Let's begin with a phenylalanine. It sits on a helix of our target, a DUF2555 domain-containing protein from an unclassified Synechococcus, and side chains from our starting nanobody gather around it. The site also takes in helical histidines, the target's N-terminal strand and its acidic tail.

Here is the target: MSATPITPERLAAFDEAAIAELAQRLDDDDYPNPFEALQDWHLIRALAIHRPELARPYVHLVDQEPFDEE

And here is the starting binder: QLQLVESGGGLVQAGGSLRLSCTASGSAELMGWFRQGPGKEREFVASINWLTGRTYYVDSVKGRFTISRDNAKNTLYLQMNSLKSEDTAVYYCAADTLVNETVTMHWGKGTRVTVSS

Predicted structure:
């Protein structure tokens, strides 16, 4: 479980492989708890705002908050 | 900055009940409980989305534990029923906050629950 801040430097460091890994974790939805899922979700939302060309293939994940049906 | 203060831990017999409380000093998006039993890693127990009220539980506590909130008191509760010896652990209140797109995880100092057989 990472507490790494979402900073401009972190977002700028993403490449196609890194966002694909993030998206795969969100698609798999195999998180041990909602805290880890929510962290990844906020990260991909930040990428959609600040790196839209990089995030374009994954916009479907941006609109789906994890664990919202219980 | 966000402070979490747990209370309500203690010694209880198997089959008994206990209610944990956690008071937060500020706003959070998601709050919940983790626990760490002797010689084990900290594990997730339950969470509640602070805006929607949506709850989620680890399978081993479903039907026995209930997480709830009091928004006016900024307080999180865990009602633990039908307690088993395997529930013995230090219970930690957890919260995340979102500030300027940064998610930060906050932890309380923990409250000890001992379930005797």
């Amino acid at each position: 479980m990472s507490a790494t801040p979402i900073t401009p430097e972190r977002l700028a460091a993403f490449d196609e492989a890194a966002i694909a890994e993030l998206a795969q974790r969100l698609d798999d939805d195999d998180y041990p708890n909602p805290f880890e899922a929510l962290q990844d979700w906020h990260l991909i939302r930040a990428l959609a705002i600040h790196r839209p060309e990089l995030a374009r293939p994954y916009v479907h994940l941006v609109d789906q908050e994890p664990f919202d049906e219980e | 900055q966000l402070q979490l203060v747990e209370s309500g831990g203690g010694l209880v017999q198997a089959g008994g009940s206990l209610r944990l409380s956690c008071t937060a000093s500020g706003s959070a998006e998601l709050m919940g409980w983790f626990r760490q039993g002797p010689g084990k890693e900290r594990e997730f127990v339950a969470s509640i989305n602070w805006l929607t009220g949506r709850t989620y539980y680890v399978d081993s506590v479903k039907g026995r534990f209930t997480i709830s909130r009091d928004n006016a008191k900024n307080t999180l509760y865990l009602q633990m029923n039908s307690l088993k010896s395997e529930d013995t652990a230090v219970y930690y209140c957890a919260a995340d906050t979102l500030v300027n797109e940064t998610v930060t995880m906050h932890w309380g100092k923990g409250t000890r629950v001992t379930v005797s057989s």

Every structure and every change in binding we discuss comes from computation, with nothing measured at the bench. Each step mutates the baseline, meaning the best binder so far, and positions are numbered straight along each chain, without an antibody scheme.

## Step 1: Position 31

We start with M to V at position 31, where the methionine only grazes the target's F35. Following this mutation, the nanobody is predicted to bind about as strongly as before. Valine also just brushes the ring, so probably neither contributes much. We keep methionine.

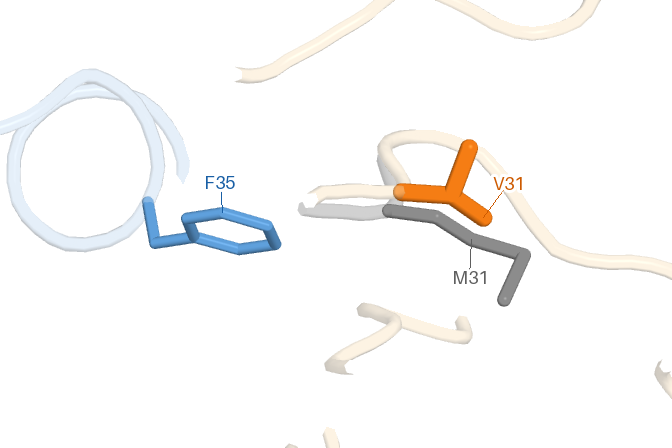
M to V at position 31 beside target F35, with the old side chain gray, the new one orange and the target blue. In every panel, a dashed line is a polar contact in that particular model; the text goes by what most predictions agree on, which may be fewer bonds.

## Step 2: Position 96

Next comes D to L at position 96, at the base of the binder's CDR3 loop, where aspartate lies against target F35. The predicted outcome is a gain of affinity, and L96 enters the baseline.

Leucine touches both F35 and Q39 of the target, and binder A94 now meets F35 too. Binder R54 and T102 lose hydrogen bonds to the target's backbone. That cost is likely outweighed by replacing a charge, which is expensive to bury, with a hydrocarbon that suits an aromatic neighbour.

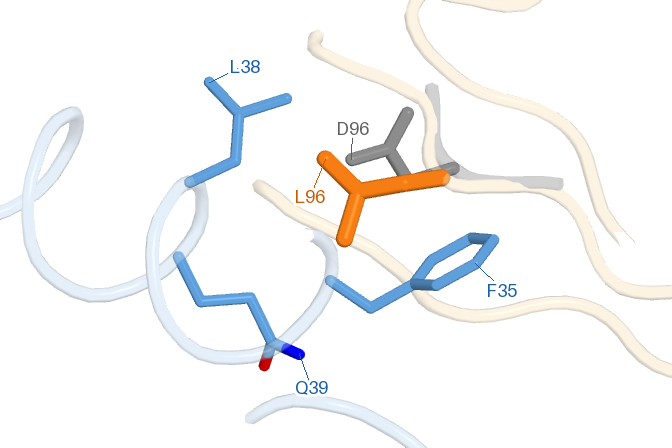
D to L at position 96, with target F35, L38 and Q39.

## Step 3: Position 51

Now take L to S at position 51, a CDR2 residue with no lasting hold on the target. Once serine is in the sequence, expected affinity is essentially unchanged. It finds no partner either, which presumably explains the indifference. Leucine stays.

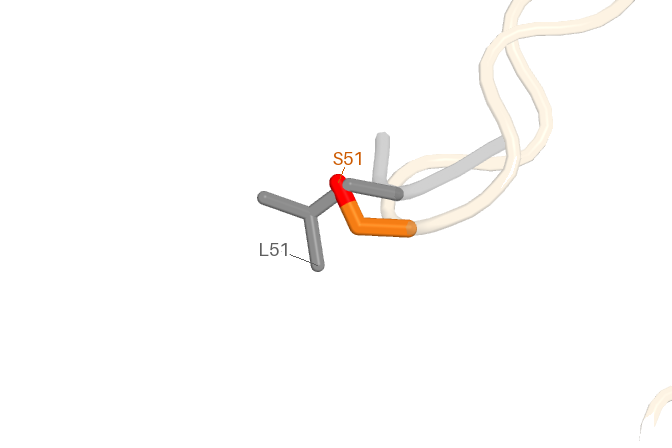
L to S at position 51, with no target residue near enough to draw.

## Step 4: Position 29

In CDR1, binder E29 rests against target L38 and H42 and hydrogen-bonds to that histidine. Following E to V at position 29, modelled binding is about as strong as before. Valine makes no consistent contact, so the glutamate's interactions appear dispensable. The baseline stands.

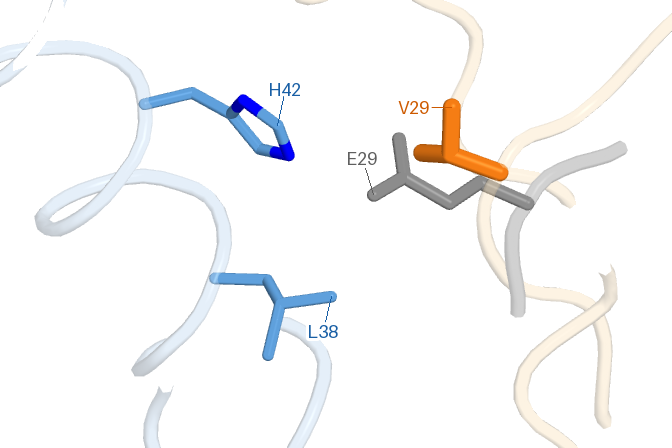
E to V at position 29, with target L38 and H42.

## Step 5: Position 32

Consider G to W at position 32, where the glycine is just within reach of target F35. The prediction is a large loss of affinity. No reliable pose emerges, so we cannot read new contacts. My inference is that tryptophan's bulk takes space the target's ring needs. We retain glycine.

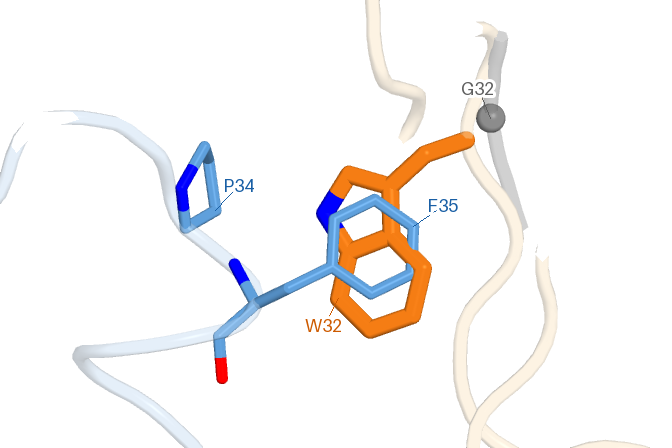
G to W at position 32, laid onto the earlier design's pose, with target P34 and F35.

## Step 6: Position 49

We turn to N to Y at position 49, where the asparagine has no stable target contact in this baseline. With tyrosine in place, computed affinity is about the same. The ring reaches target F67, while binder V103 loses touch with target Q39, perhaps an even trade. Asparagine remains.

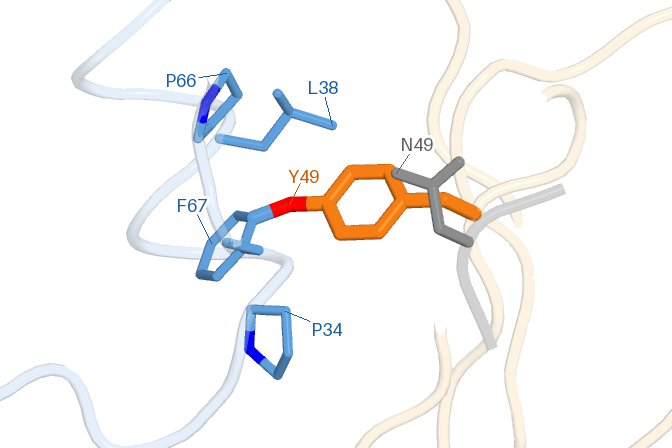
N to Y at position 49, with target P34, L38, P66 and F67.

## Step 7: Position 47

Binder S47 sits against target F35. After S to D at position 47, the nanobody is predicted to bind more weakly, so we keep serine. Aspartate touches target P34 as well as F35, but both are nonpolar, and probably neither repays a carboxylate for the water it sheds.

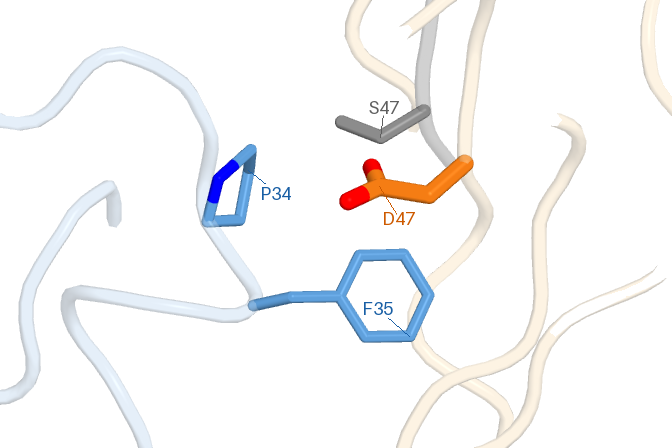
S to D at position 47, with target P34 and F35.

## Step 8: Position 98

Back in CDR3, we try L to F at position 98, where leucine leans on target H42. The computed outcome is a gain of affinity, and F98 joins the baseline.

Phenylalanine meets the same histidine, plausibly offering a broader, flatter face. Elsewhere, binder R54 gains contacts with target D68 and E70, and binder T104 with target A3, while binder L96 lets go of target Q39. The benefit may therefore extend beyond the ring itself.

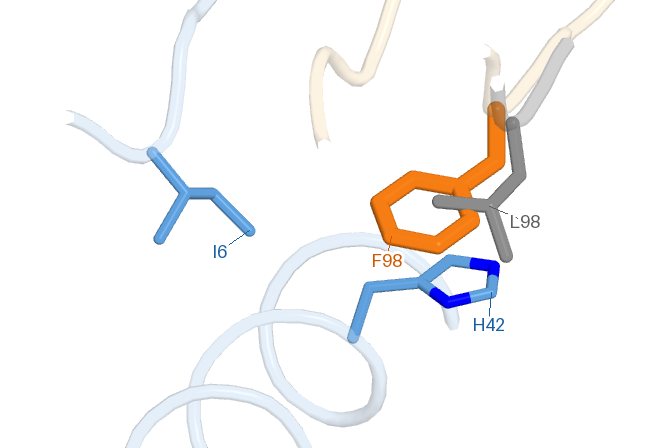
L to F at position 98, with target I6 and H42.

## Step 9: Position 49

In this baseline, binder N49 hydrogen-bonds to target E65. Once we make N to K at position 49, predicted affinity hardly moves. Lysine forms a salt bridge with E65 and binder L96 regains target Q39, but binder R54 loses its bond to the target's D68 backbone. Pairing charges often gains little when water competes, which may apply here. We stay with asparagine.

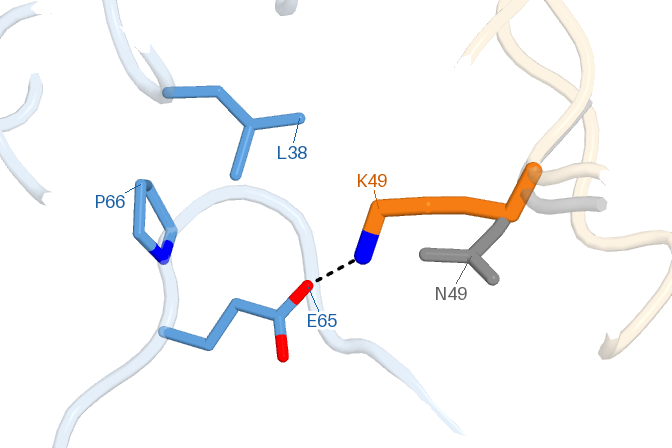
N to K at position 49, with target L38, E65 and P66.

## Step 10: Position 103

Binder V103 pairs its backbone with target T4 and lies against target Q39 and H42. Following V to D at position 103, the nanobody is expected to bind more strongly, and we carry D103 forward.

Aspartate preserves those contacts and adds a hydrogen bond to H42. Binder L96 also recovers target Q39, while binder R54 leaves target E70. Unlike the aspartate at position 47, this one has a polar partner, which likely makes its charge worthwhile.

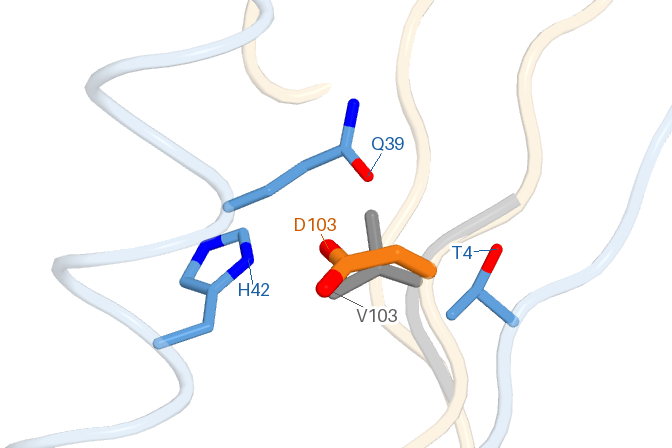
V to D at position 103, with target T4, Q39 and H42.

## Step 11: Position 98

Next is F to M at position 98, whose ring by now touches target I6 as well as H42. The predicted result is a steep loss of affinity. Methionine holds only H42, and binder T104 and H106 both lose target M1. A rigid ring seems to link the target's helix and strand better than a flexible chain does. F98 stays.

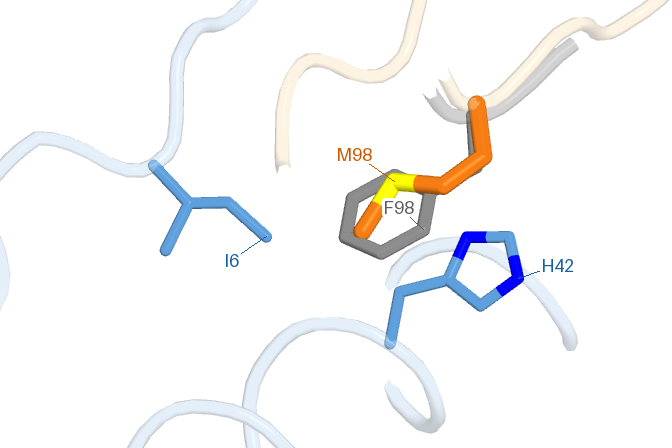
F to M at position 98, with target I6 and H42.

## Step 12: Position 103

What about D to F at position 103? The aspartate contacts target T4, Q39 and H42, as we saw. Once phenylalanine is in, modelled affinity is far lower. The backbone pairing survives, and the ring touches target I6, Q39 and H42, but the hydrogen bond to H42 disappears, and binder R54 stops packing against target E69. Losing a polar partner while adding bulk probably does the damage. We keep aspartate.

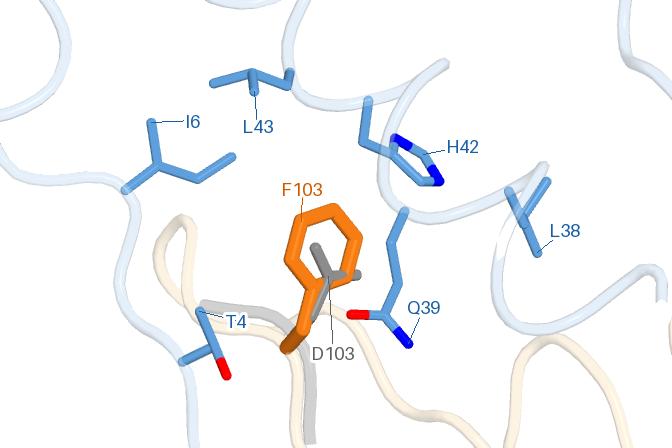
D to F at position 103, with target T4, I6, L38, Q39, H42 and L43.

## Step 13: Position 29

Binder E29 still touches target L38 and hydrogen-bonds to target H42. Following E to L at position 29, predicted binding is much as before, and the baseline holds. Leucine keeps only the L38 contact. As with valine, the histidine bond seems optional from this position.

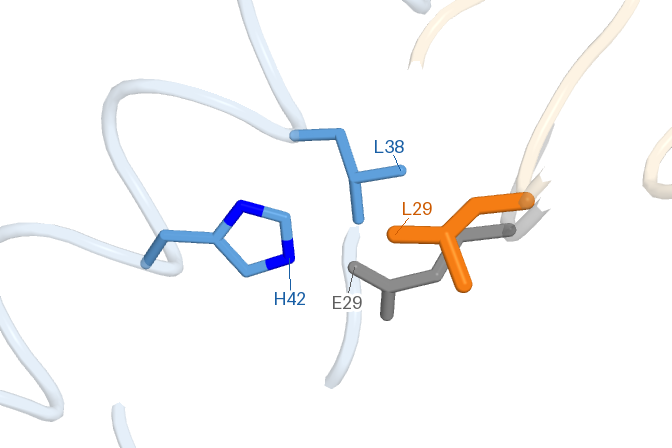
E to L at position 29, with target L38 and H42.

## Step 14: Position 102

Now we make T to R at position 102, where threonine rests on target P5. The expected outcome is a loss of affinity, so threonine remains. Arginine still touches P5, but target M1 loses binder Q1, T104 and H106 and meets binder W107 instead. The long, charged side chain may disturb how the target's N-terminus lies.

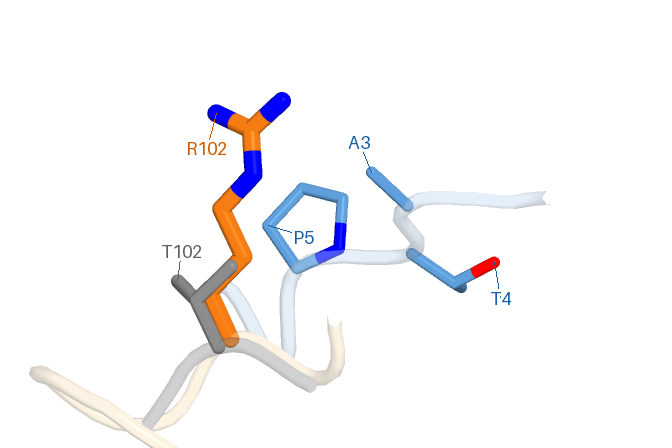
T to R at position 102, with target A3, T4 and P5.

## Step 15: Position 54

Binder R54, in CDR2, lies along target D68 and E69, hydrogen-bonding to their backbones and forming a salt bridge with D68. Once R to W at position 54 is made, computed affinity is roughly unchanged. Tryptophan simply rests against D68. Perhaps this tail is mobile and wet enough that its polar bonds are worth little. Arginine stays.

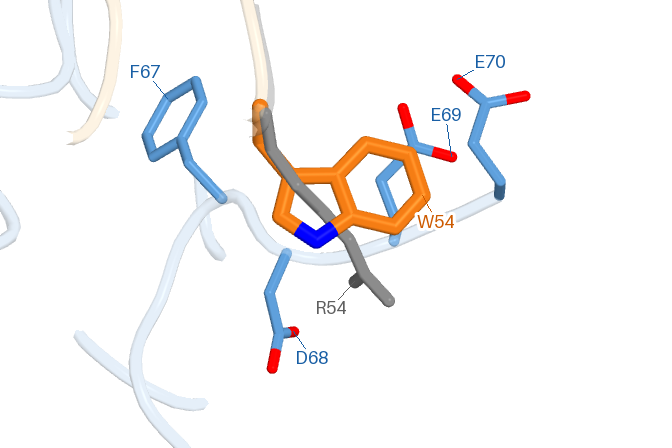
R to W at position 54, with target F67, D68, E69 and E70.

## Step 16: Position 54

From that same arginine on target D68 and E69, we try R to H at position 54. After this mutation, the nanobody is predicted to bind about as well as the baseline, which we keep. Histidine touches D68 and hydrogen-bonds to it, again suggesting that the salt bridge is unnecessary.

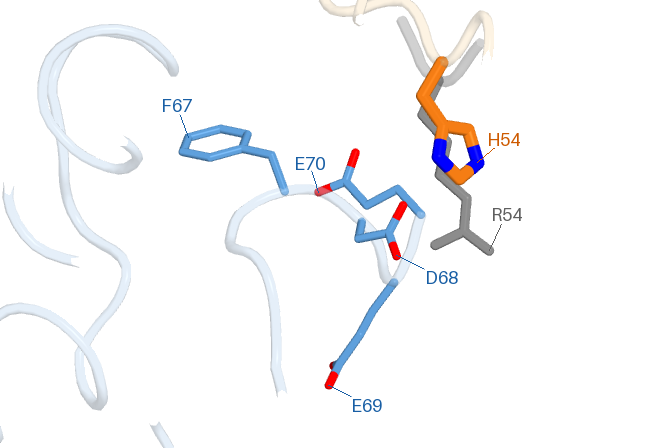
R to H at position 54, with target F67 through E70.

## Step 17: Position 102

Take T to V at position 102, returning to the threonine on target P5. The prediction is no real change in affinity, and we retain threonine. Valine has nearly the same branched shape and keeps the contact. Given the arginine result, compactness probably matters more than the hydroxyl.

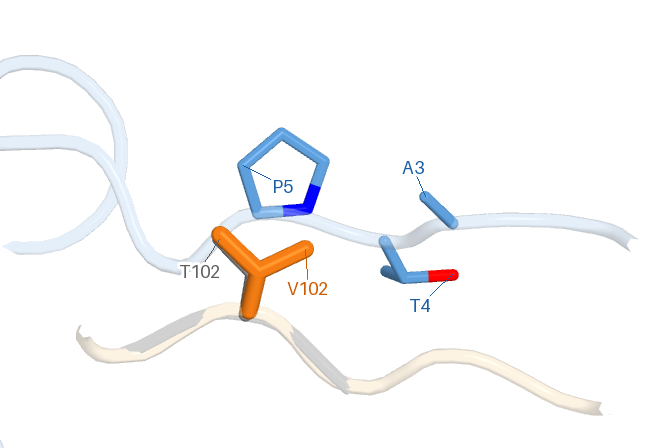
T to V at position 102, with target A3, T4 and P5.

## Step 18: Position 104

Binder T104 lies against target M1 and A3. With T to I at position 104, expected affinity stays about level. Isoleucine keeps both contacts, while binder H106 slips away from M1. The extra hydrocarbon apparently brings no net benefit, so the baseline stands.

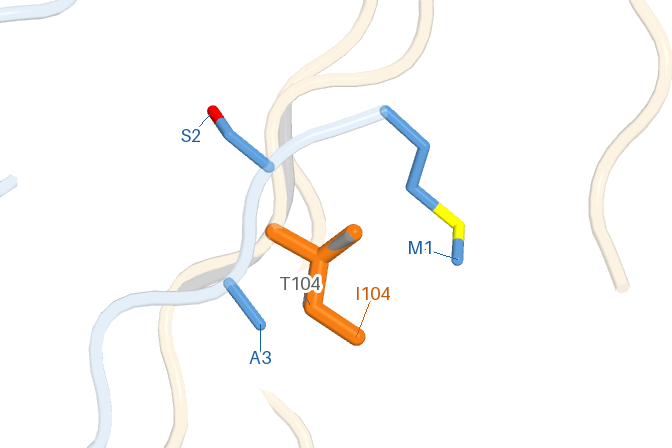
T to I at position 104, with target M1, S2 and A3.

## Step 19: Position 103

Consider D to P at position 103, where aspartate pairs with the target's T4 backbone, touches its Q39 and bonds to its H42. Following this mutation, modelled binding is weaker, and aspartate stays.

Proline touches target I6 and Q39 but makes neither hydrogen bond. Binder F98 and E101 lose their packing and backbone bond, respectively, with I6, and target M1 trades binder Q1 for W107. Proline has no backbone NH to donate, so it likely loosens the strand pairing.

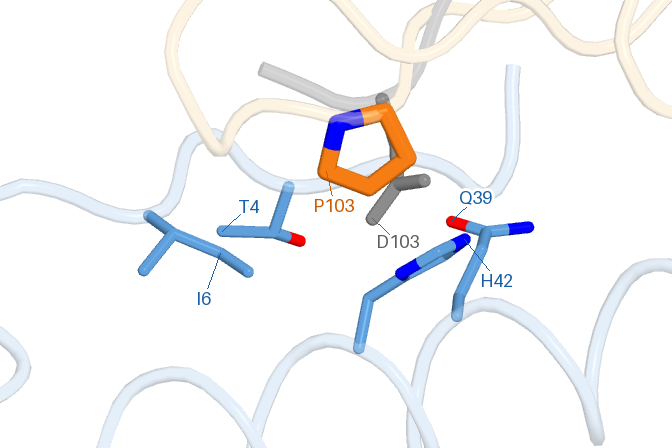
D to P at position 103, with target T4, I6, Q39 and H42.

## What this target wants

Our best design combines D to L at position 96, L to F at position 98 and V to D at position 103. It is predicted to bind far better than the starting nanobody, with a confidently modelled interface.

Here is its sequence: QLQLVESGGGLVQAGGSLRLSCTASGSAELMGWFRQGPGKEREFVASINWLTGRTYYVDSVKGRFTISRDNAKNTLYLQMNSLKSEDTAVYYCAALTFVNETDTMHWGKGTRVTVSS

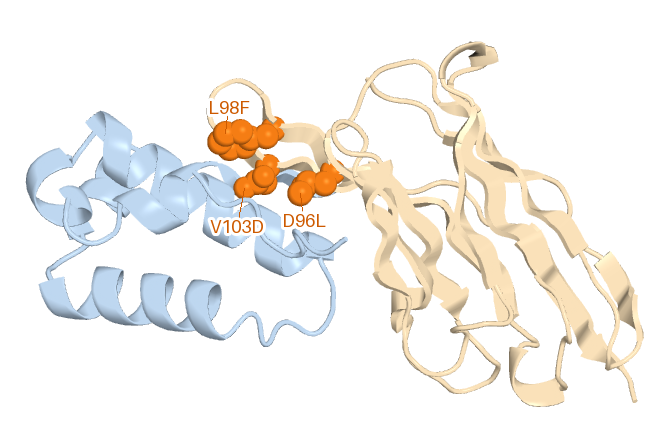
The final complex, with the target pale blue, the binder pale orange and side chains that differ from the start as orange spheres.

The predictions favor an uncharged, largely hydrophobic cradle for target F35, formed by binder L30, F34, F44, S47, A94, L96 and M105. At target H42, they favor an aromatic ring from binder position 98 and a small hydrogen-bond acceptor from position 103. Along the target's N-terminal strand, they favor backbone pairing through binder E101, D103 and M105, with a compact residue at position 102.

Binder positions 29, 31, 49, 51, 54 and 104 tolerate the mutations tried without a predicted gain, even as salt bridges come and go. What the predictions tell us to avoid in the binder is bulk at position 32, aspartate at 47 or 96, methionine in place of the ring at 98, arginine at 102, and phenylalanine or proline at 103.